User: The target is a DJ-1 family protein from Microbulbifer.

Target sequence: MPKILIPVADGNEDIETIAIYDILSRTEAELALASIMPSRRITTLRNLVIEAPCSIEDCLDSTWDLIALPGGKEGAEQMHNSAPLIKLIREQLESGRWLGAICTAPVIVLGRQGLITNFKATCYKTFRSELSQYVKETSDQRVVVDRNLVTSQSPGTSIEFAFELVTCLFGKDLSKEIAQTVNVYLPPE

Starting minibinder sequence: DPVARYSRIFRHRLARDVDEARLEELLRTYRRRLRAALERSGATDENEQFRIANEVLIEIRRAAAAQ

Predicted starting complex, target first:
């Protein structure tokens, strides 16, 4: 069974966090929604309170087929400052295992740590100029796949992003099946 | 050699939930199918090669689960 890590921090974007979790939870993968905060109680960017089922400490000794990073400026800053999480992300990218990052996370978590210098990526539009300093190439596509890195732009692209992650791990047939079940329109490729 | 490279990158996904003898079988099948797929495509771009290598992996994992 593929294993998926979704780190979550205070200030992560509500739509991005939930869309990633909800869509990926419809696969056969084993999901860990893991708090990087001292508590499993998370206050989101839009002030919802959720309790993460586990903490990052429980995730450090596992190999993850996918690590998926929600955005939200404050949440991405928490992730940037988490040494254990940054170590996992570096190992993920270097090993060729999948990494997803949406909105501000491509810049704040990955770019500012020097982790994606040879990748093509996108991010939230107001961070695009900064992203260009950290990557080989930026893109205006709503979801960008470059080798094992998948990036996307905003709360409004979250569902498309999550379905691309399903495609990367499981292939297009499962992605289409889930899209029909949740009644989501996915543009033709 | 891109076949050797992607065999190393995707080894962990082939190894998940299988013993060593089964992993050796899956790696042999993966290398054979990946070589054929890369030859058919003629792909030299790293991103396109990665996409092909991932598709072959998904096919092999799906076939193994059906047995």
């Amino acid at each position: 069974m593929p294993k998926i890590l979704i780190p979550v921090a205070d200030g992560n974007e509500d739509i991005e966090t939930i869309a990633i979790y909800d869509i990926l939870s419809r696969t056969e993968a084993e999901l860990a929604l893991a708090s990087i905060m001292p508590s499993r109680r998370i206050t989101t960017l839009r002030n919802l309170v959720i309790e993460a089922p586990c903490s990052i400490e429980d995730c450090l000794d596992s190999t993850w087929d996918l690590i998926a990073l929600p955005g939200g400026k404050e949440g991405a800053e928490q992730m940037h400052n988490s040494a254990p999480l940054i170590k996992l992300i570096r190992e993920q990218l270097e090993s060729g295992r999948w990494l997803g990052a949406i909105c501000t996370a491509p810049v704040i978590v990955l770019g500012r740590q020097g982790l994606i210098t040879n990748f093509k990526a996108t991010c939230y539009k107001t961070f695009r100029s900064e992203l260009s300093q950290y990557v080989k190439e930026t893109s205006d596509q709503r979801v960008v796949v470059d080798r094992n890195l998948v990036t996307s732009q905003s709360p409004g692209t979250s569902i498309e992003f999550a379905f691309e992650l399903v495609t990367c791990l499981f292939g297009k047939d499962l992605s289409k099946e889930i899209a029909q079940t949740v009644n989501v329109y996915l543009p033709p490729e | 050699d891109p076949v050797a490279r992607y065999s190393r990158i995707f080894r962990h996904r082939l190894a998940r939930d299988v013993d060593e003898a089964r992993l050796e079988e899956l790696l042999r099948t993966y290398r054979r199918r990946l070589r054929a797929a890369l030859e058919r495509s003629g792909a030299t771009d790293e991103n396109e090669q990665f996409r092909i290598a991932n598709e072959v992996l998904i096919e092999i994992r799906r076939a193994a689960a059906a047995q």

Model: All structures and outcomes here are computed predictions, and none has been confirmed by experiment.

User: Round 1 is F50Q in the binder. What happens?

Model: Phe50, on the binder's third helix, rests against target Trp98, Arg147 and Asn148. The edit is predicted to be very harmful, and the binder can no longer be placed with confidence. Glutamine probably cannot replace the broad, flat surface that an aromatic ring offers to tryptophan and arginine.

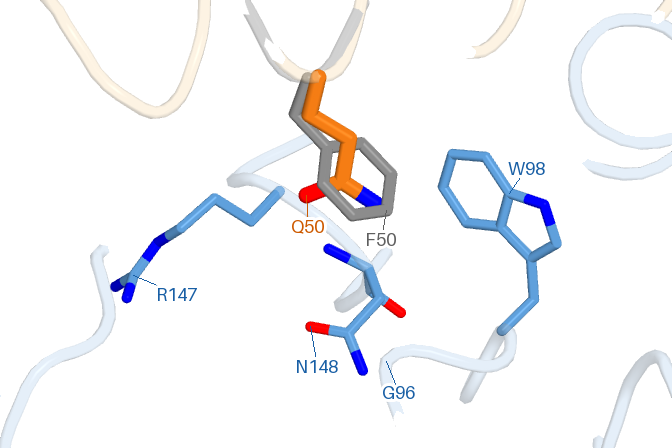
F50Q is shown with the old side chain in gray, the new one in orange, and target Gly96, Trp98, Arg147 and Asn148 in blue. Each close-up shows one of several predicted models, with close polar atoms joined by dashes; the text follows the consensus of the predictions, so the two can differ.

User: Round 2 makes I9N, R13M and F50E in the starting design. How does it fare?

Model: On the binder's first helix, Ile9 touches target Gly96 and Arg13 hydrogen-bonds to the backbone of target Leu169, while Phe50 lies against the target's Trp98 patch. The prediction is that this set is severely harmful, with no reliable binding position. Putting a charge where the ring sat is a plausible cause, but the edits cannot be separated.

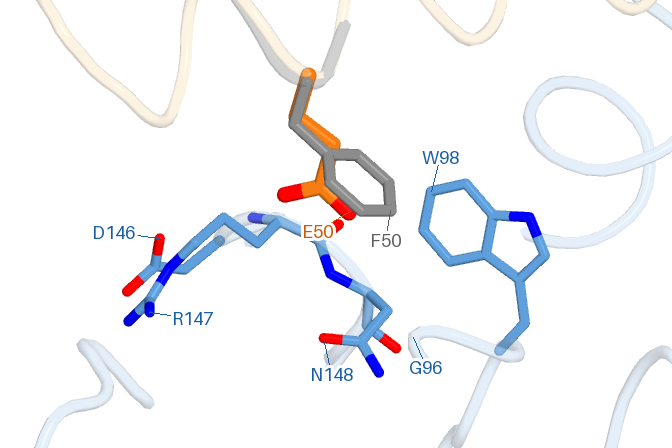
F50E is overlaid on the earlier pose near target Trp98, Arg147 and Asn148.

User: What about I9Y, H12A and E46P in round 3?

Model: Binder Ile9 and His12 touch target Gly96 and Arg97 respectively, and Glu46, on the third helix, forms a salt bridge with target Arg147. Together the edits are predicted to be very harmful, leaving the placement uncertain. Tyrosine may crowd its site, alanine has little reach, and proline gives up the charge and could distort the helix.

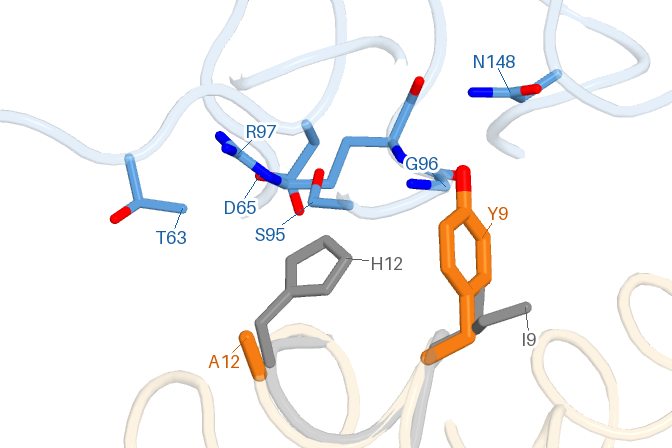
I9Y and H12A are overlaid on the earlier pose near target Thr63, Gly96 and Arg97.

User: Round 4 tries N54I alone. What does it do?

Model: Asn54, on the binder's third helix, sits against target Trp98 and hydrogen-bonds to the backbone of target Cys168. Isoleucine is predicted to be highly harmful, and no dependable pose emerges. Its branched, nonpolar side chain cannot make that bond, which may matter more than any added hydrophobic surface.

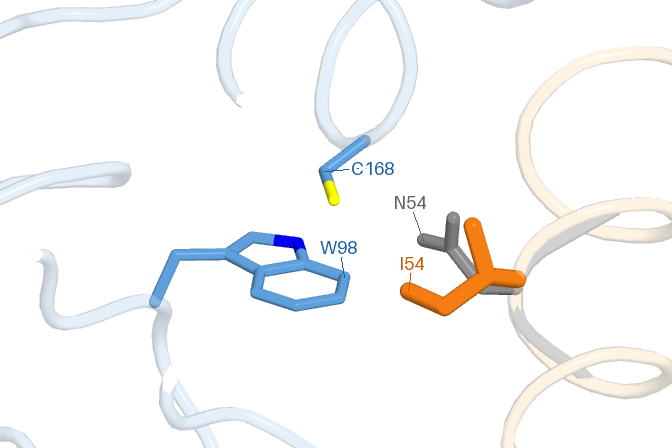
N54I is overlaid on the earlier pose beside target Trp98 and Cys168.

User: Round 5 brings E46D, I58V and R62K. What is the result?

Model: All lie on the binder's third helix. Glu46 pairs with target Arg147, Ile58 covers target Leu169, Phe170 and Gly171, and Arg62 just grazes that phenylalanine. Although each swap is conservative, the combination is predicted to be very harmful and yields no trustworthy pose. Every side chain gets shorter, so lost reach may be the problem.

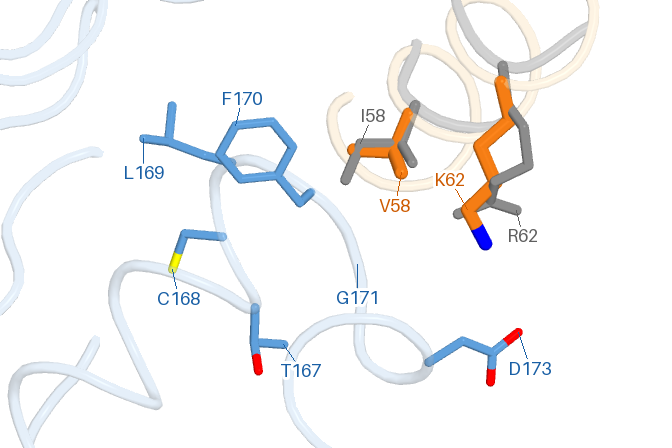
I58V and R62K appear near target Leu169, Phe170 and Gly171.

User: And R13Q, R16F and E46Y in round 6?

Model: Binder Arg13 bonds to the target's Leu169 backbone, and Glu46 pairs with target Arg147. Arg16, in a binder loop, forms a salt bridge with target Asp65, bonds to the target's Thr63 backbone and lies against its like-charged Lys3. This round is predicted to be strongly harmful, with the binder's position unresolved. Removing the salt bridges could explain it, though no edit is isolated.

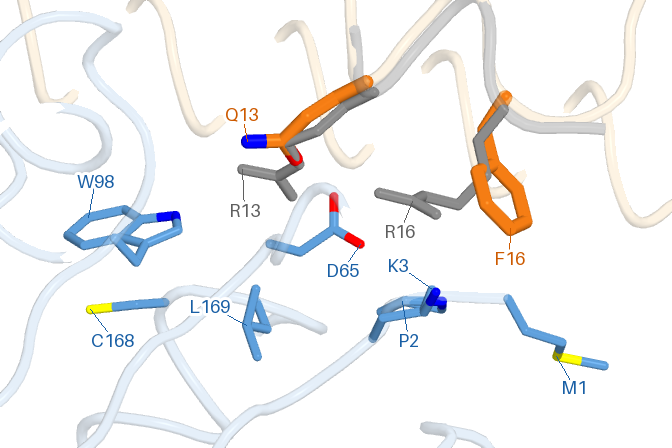
R16F and R13Q appear near target Lys3, Asp65 and Leu169.

User: How do N47D, F50Y and N54F turn out in round 7?

Model: Asn47, on the binder's third helix, hydrogen-bonds to the backbone of target Val145 and Arg147 and touches Asp146 between them. Binder Phe50 and Asn54 both meet target Trp98. The set is predicted to be very harmful, and no pose is convincing. Aspartate may be repelled by target Asp146, and the larger aromatic side chains may not fit.

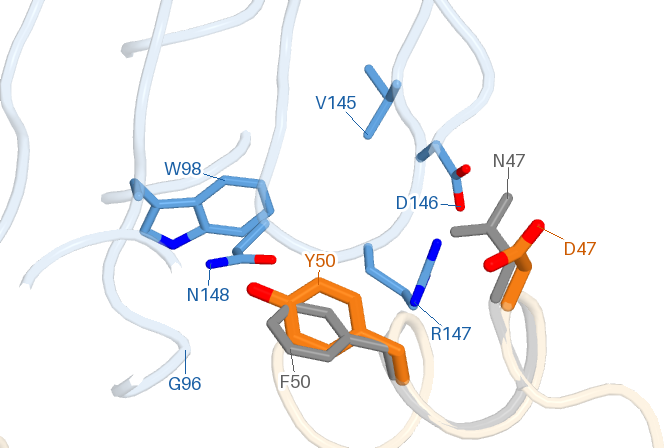
F50Y and N47D are overlaid on the earlier pose near target Trp98, Val145, Asp146 and Arg147.

User: Round 8 is D17L, F50M and N54Q. What follows?

Model: Asp17, in the binder loop, hydrogen-bonds to the backbone of target Met1. Binder Phe50 and Asn54 touch target Trp98, with Asn54 also bonding to target Cys168. A very harmful effect is predicted, without a clear placement. Methionine stays hydrophobic and glutamine keeps an amide, so exact shape may matter, but the loss of aspartate could also contribute.

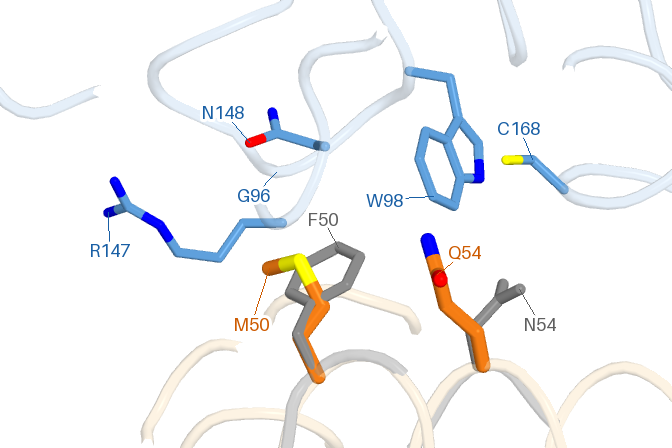
F50M and N54Q are overlaid on the earlier pose near target Trp98, Arg147 and Cys168.

User: Round 9 makes H12E, still in the starting design. What happens?

Model: His12, on the binder's first helix, leans on target Arg97. The edit is predicted to be helpful, making this the best design so far. Glu12 touches and hydrogen-bonds to target Thr63, and binder Arg16 gains contact with target Met1. A flexible side chain may suit this spot better than a ring, though that does not show the charge is needed.

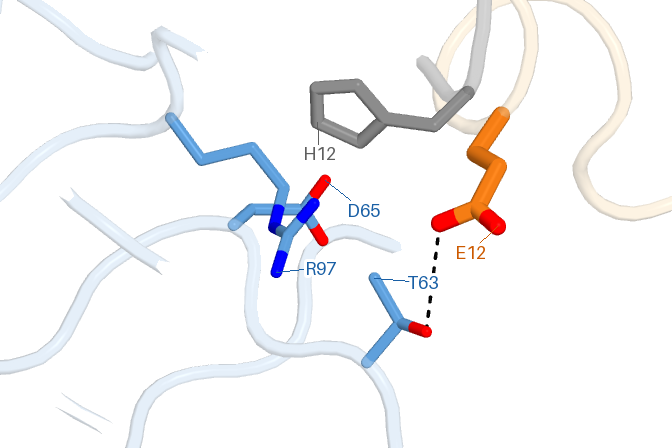
H12E appears with target Thr63, Asp65 and Arg97.

User: Round 10 adds R13Q, L57F and A65R to that design. How does it compare?

Model: Binder Arg13 here touches target Asp65 and bonds to the target's Leu169 backbone. Leu57 and Ala65, on the third helix, have no consistent target contact. The prediction is helpful, so these edits join H12E in the best design so far.

Gln13 now rests on target Arg97, Arg65 forms a salt bridge with target Glu28, and Phe57 still has no steady partner. Binder Arg61 picks up a bond to the Leu169 backbone. The new charge pair and this handover may explain the gain, but no single edit can take credit.

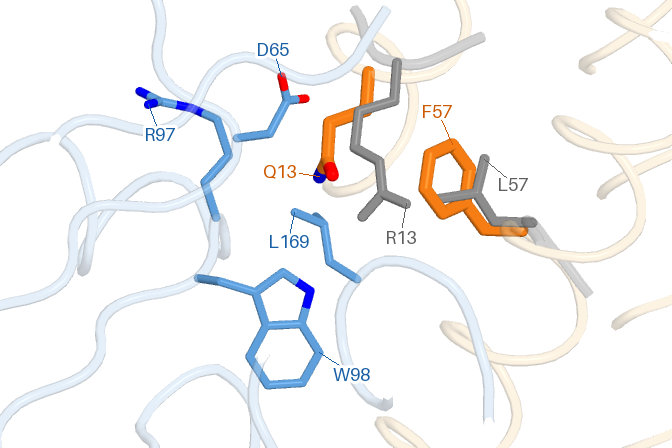
R13Q and L57F appear with target Asp65, Arg97, Trp98 and Leu169.

User: What does N54M do in round 11?

Model: Binder Asn54 still touches target Trp98 and bonds to the backbone of target Cys168. Against the best design so far, methionine is predicted to be very harmful, with no reliable pose. It is more flexible than isoleucine, so the shared problem is probably the loss of a small polar group.

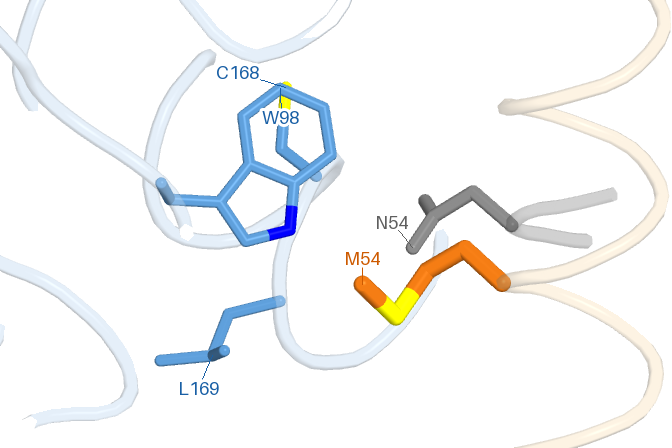
N54M appears beside target Trp98, Cys168 and Leu169.

User: And N54R in round 12?

Model: This replaces the same binder asparagine beside target Trp98 and Cys168. It too is predicted to be severely harmful, and the placement is uncertain. Arginine can donate hydrogen bonds but is long and charged, which suggests that polarity is not enough without the geometry of asparagine.

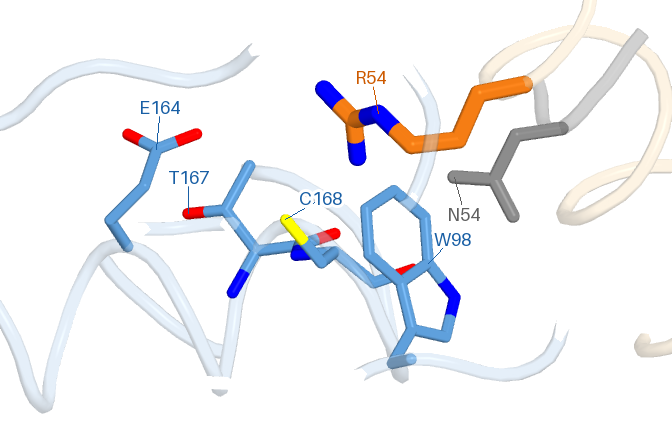
N54R appears with target Trp98, Glu164, Thr167 and Cys168.

User: Round 13 combines E12H, R16Q and R62A. What is the outcome?

Model: In the best design so far, binder Glu12 bonds to target Thr63 and also forms a salt bridge with target Arg97. Binder Arg16 engages target Lys3, Thr63 and Asp65, and binder Arg62 bonds to the target's Phe170 backbone. The edits are predicted to be harmful. His12 merely touches Thr63, Gln16 keeps only a hydrogen bond to Asp65, and Ala62 has no lasting contact. Thinner polar contacts are the likely cost, with each edit's share unknown.

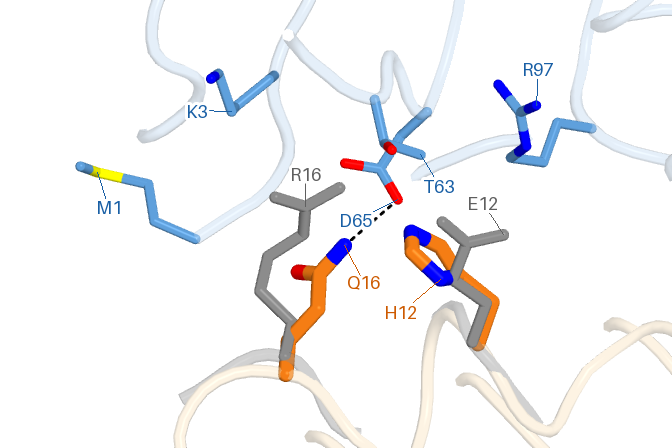
R16Q and E12H appear near target Lys3, Thr63, Asp65 and Arg97.

User: Round 14 is E12M alone. How does it fare?

Model: Binder Glu12 has its hydrogen bond to target Thr63 and its salt bridge to target Arg97. Methionine is predicted to be harmless, with about the same result, so the best design so far keeps glutamate. Met12 loses those polar interactions but still lies against Thr63. They therefore seem dispensable, or methionine's packing makes up for them.

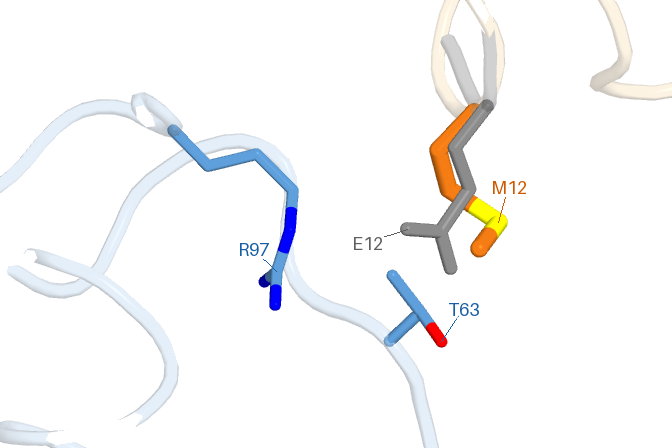
E12M appears beside target Thr63 and Arg97.

User: What about I9S, R16Q and R65Y in round 15?

Model: Binder Ile9 touches target Gly96, Arg16 engages target Lys3, Thr63 and Asp65, and binder Arg65 pairs with target Glu28. The predicted effect is harmful. Ser9 bonds to the target's Ser95 backbone, Gln16 touches target Thr63 and bonds to its backbone, and Tyr65 lies on target Met1 and Pro2.

Binder Arg61 also reaches Pro2, but Glu12 loses target Thr63 and Asn47 loses target Asp146. The new contacts apparently do not repay these losses and the missing salt bridges.

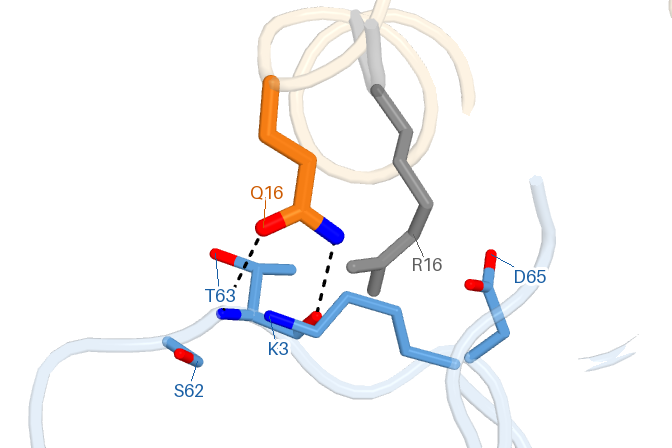
R16Q appears near target Lys3, Thr63 and Asp65, with the old binder laid onto the new pose.

User: Round 16 tries N47W. What happens?

Model: Binder Asn47 bonds to the backbone of target Val145 and Arg147 and touches target Asp146. Tryptophan is predicted to be very harmful. It lies against Asp146 and Arg147 without those bonds, while binder Gln13 gains contact with target Pro2 and a hydrogen bond to target Asp65. Bulk seems a poor substitute for an amide matched to the target's backbone.

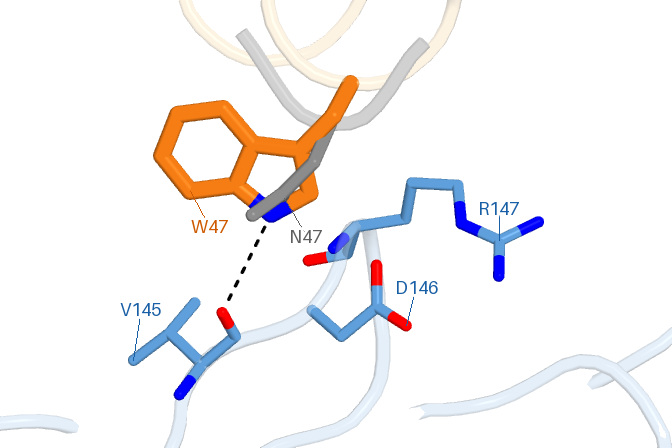
N47W appears with target Val145, Asp146 and Arg147.

User: And R61I in round 17?

Model: Arg61, on the binder's third helix, hydrogen-bonds to the backbone of target Leu169. This edit is predicted to be harmful. Ile61 makes no stable target contact, and binder Arg16 loses its bond to target Thr63. Isoleucine probably lacks the reach and the hydrogen-bond donor that this position uses.

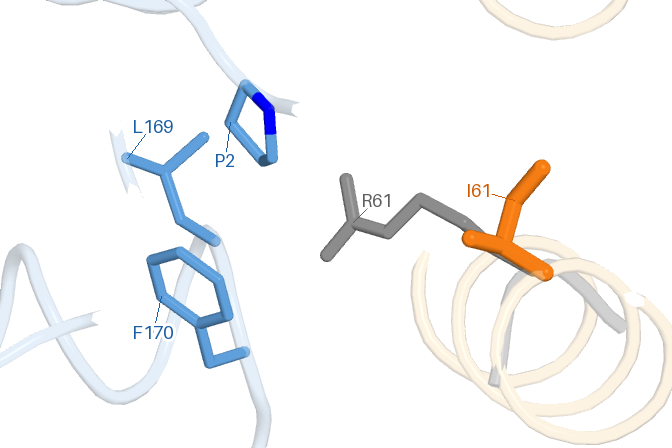
R61I appears near target Pro2, Leu169 and Phe170.

User: Which design is best overall?

Model: It is the round 10 design, carrying H12E, R13Q, L57F and A65R. It is predicted to be far better than the start, with a confidently modelled interface.

Final sequence: DPVARYSRIFREQLARDVDEARLEELLRTYRRRLRAALERSGATDENEQFRIANEVFIEIRRAARAQ

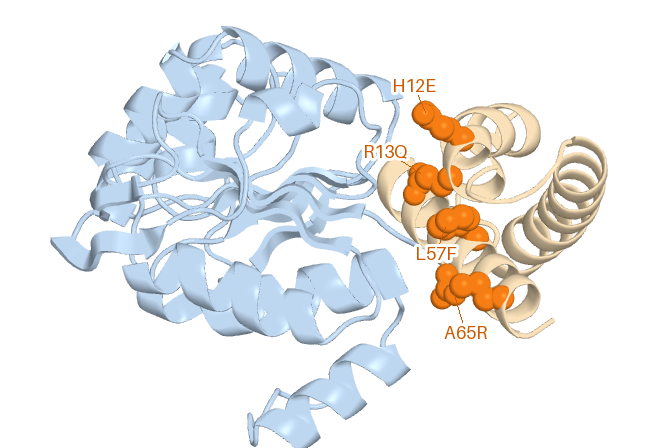
The whole final complex shows the target in pale blue and the binder in pale orange, with side chains that differ from the start as orange spheres.

User: What does this target want from a binder?

Model: The predictions favor a core on the binder's third helix: an aromatic ring at position 50 against target Trp98, Arg147 and Asn148, and small amides at 47 and 54 that bond to the target's backbone. They also favor a long hydrogen-bond donor at 61, reaching target Leu169. Single edits support each of these.

Less directly, combined edits favor keeping the binder's isoleucines at 9 and 58, glutamine at 13 and arginine at 62, along with salt bridges from binder Arg16, Glu46 and Arg65 to target Asp65, Arg147 and Glu28 respectively. Position 12 accepts either glutamate or methionine beside target Thr63.

The predictions argue against trading the ring at 50 for a polar side chain, placing bulky or nonpolar residues at 47 or 54, and shortening the side chains that reach the target's backbone and charged groups.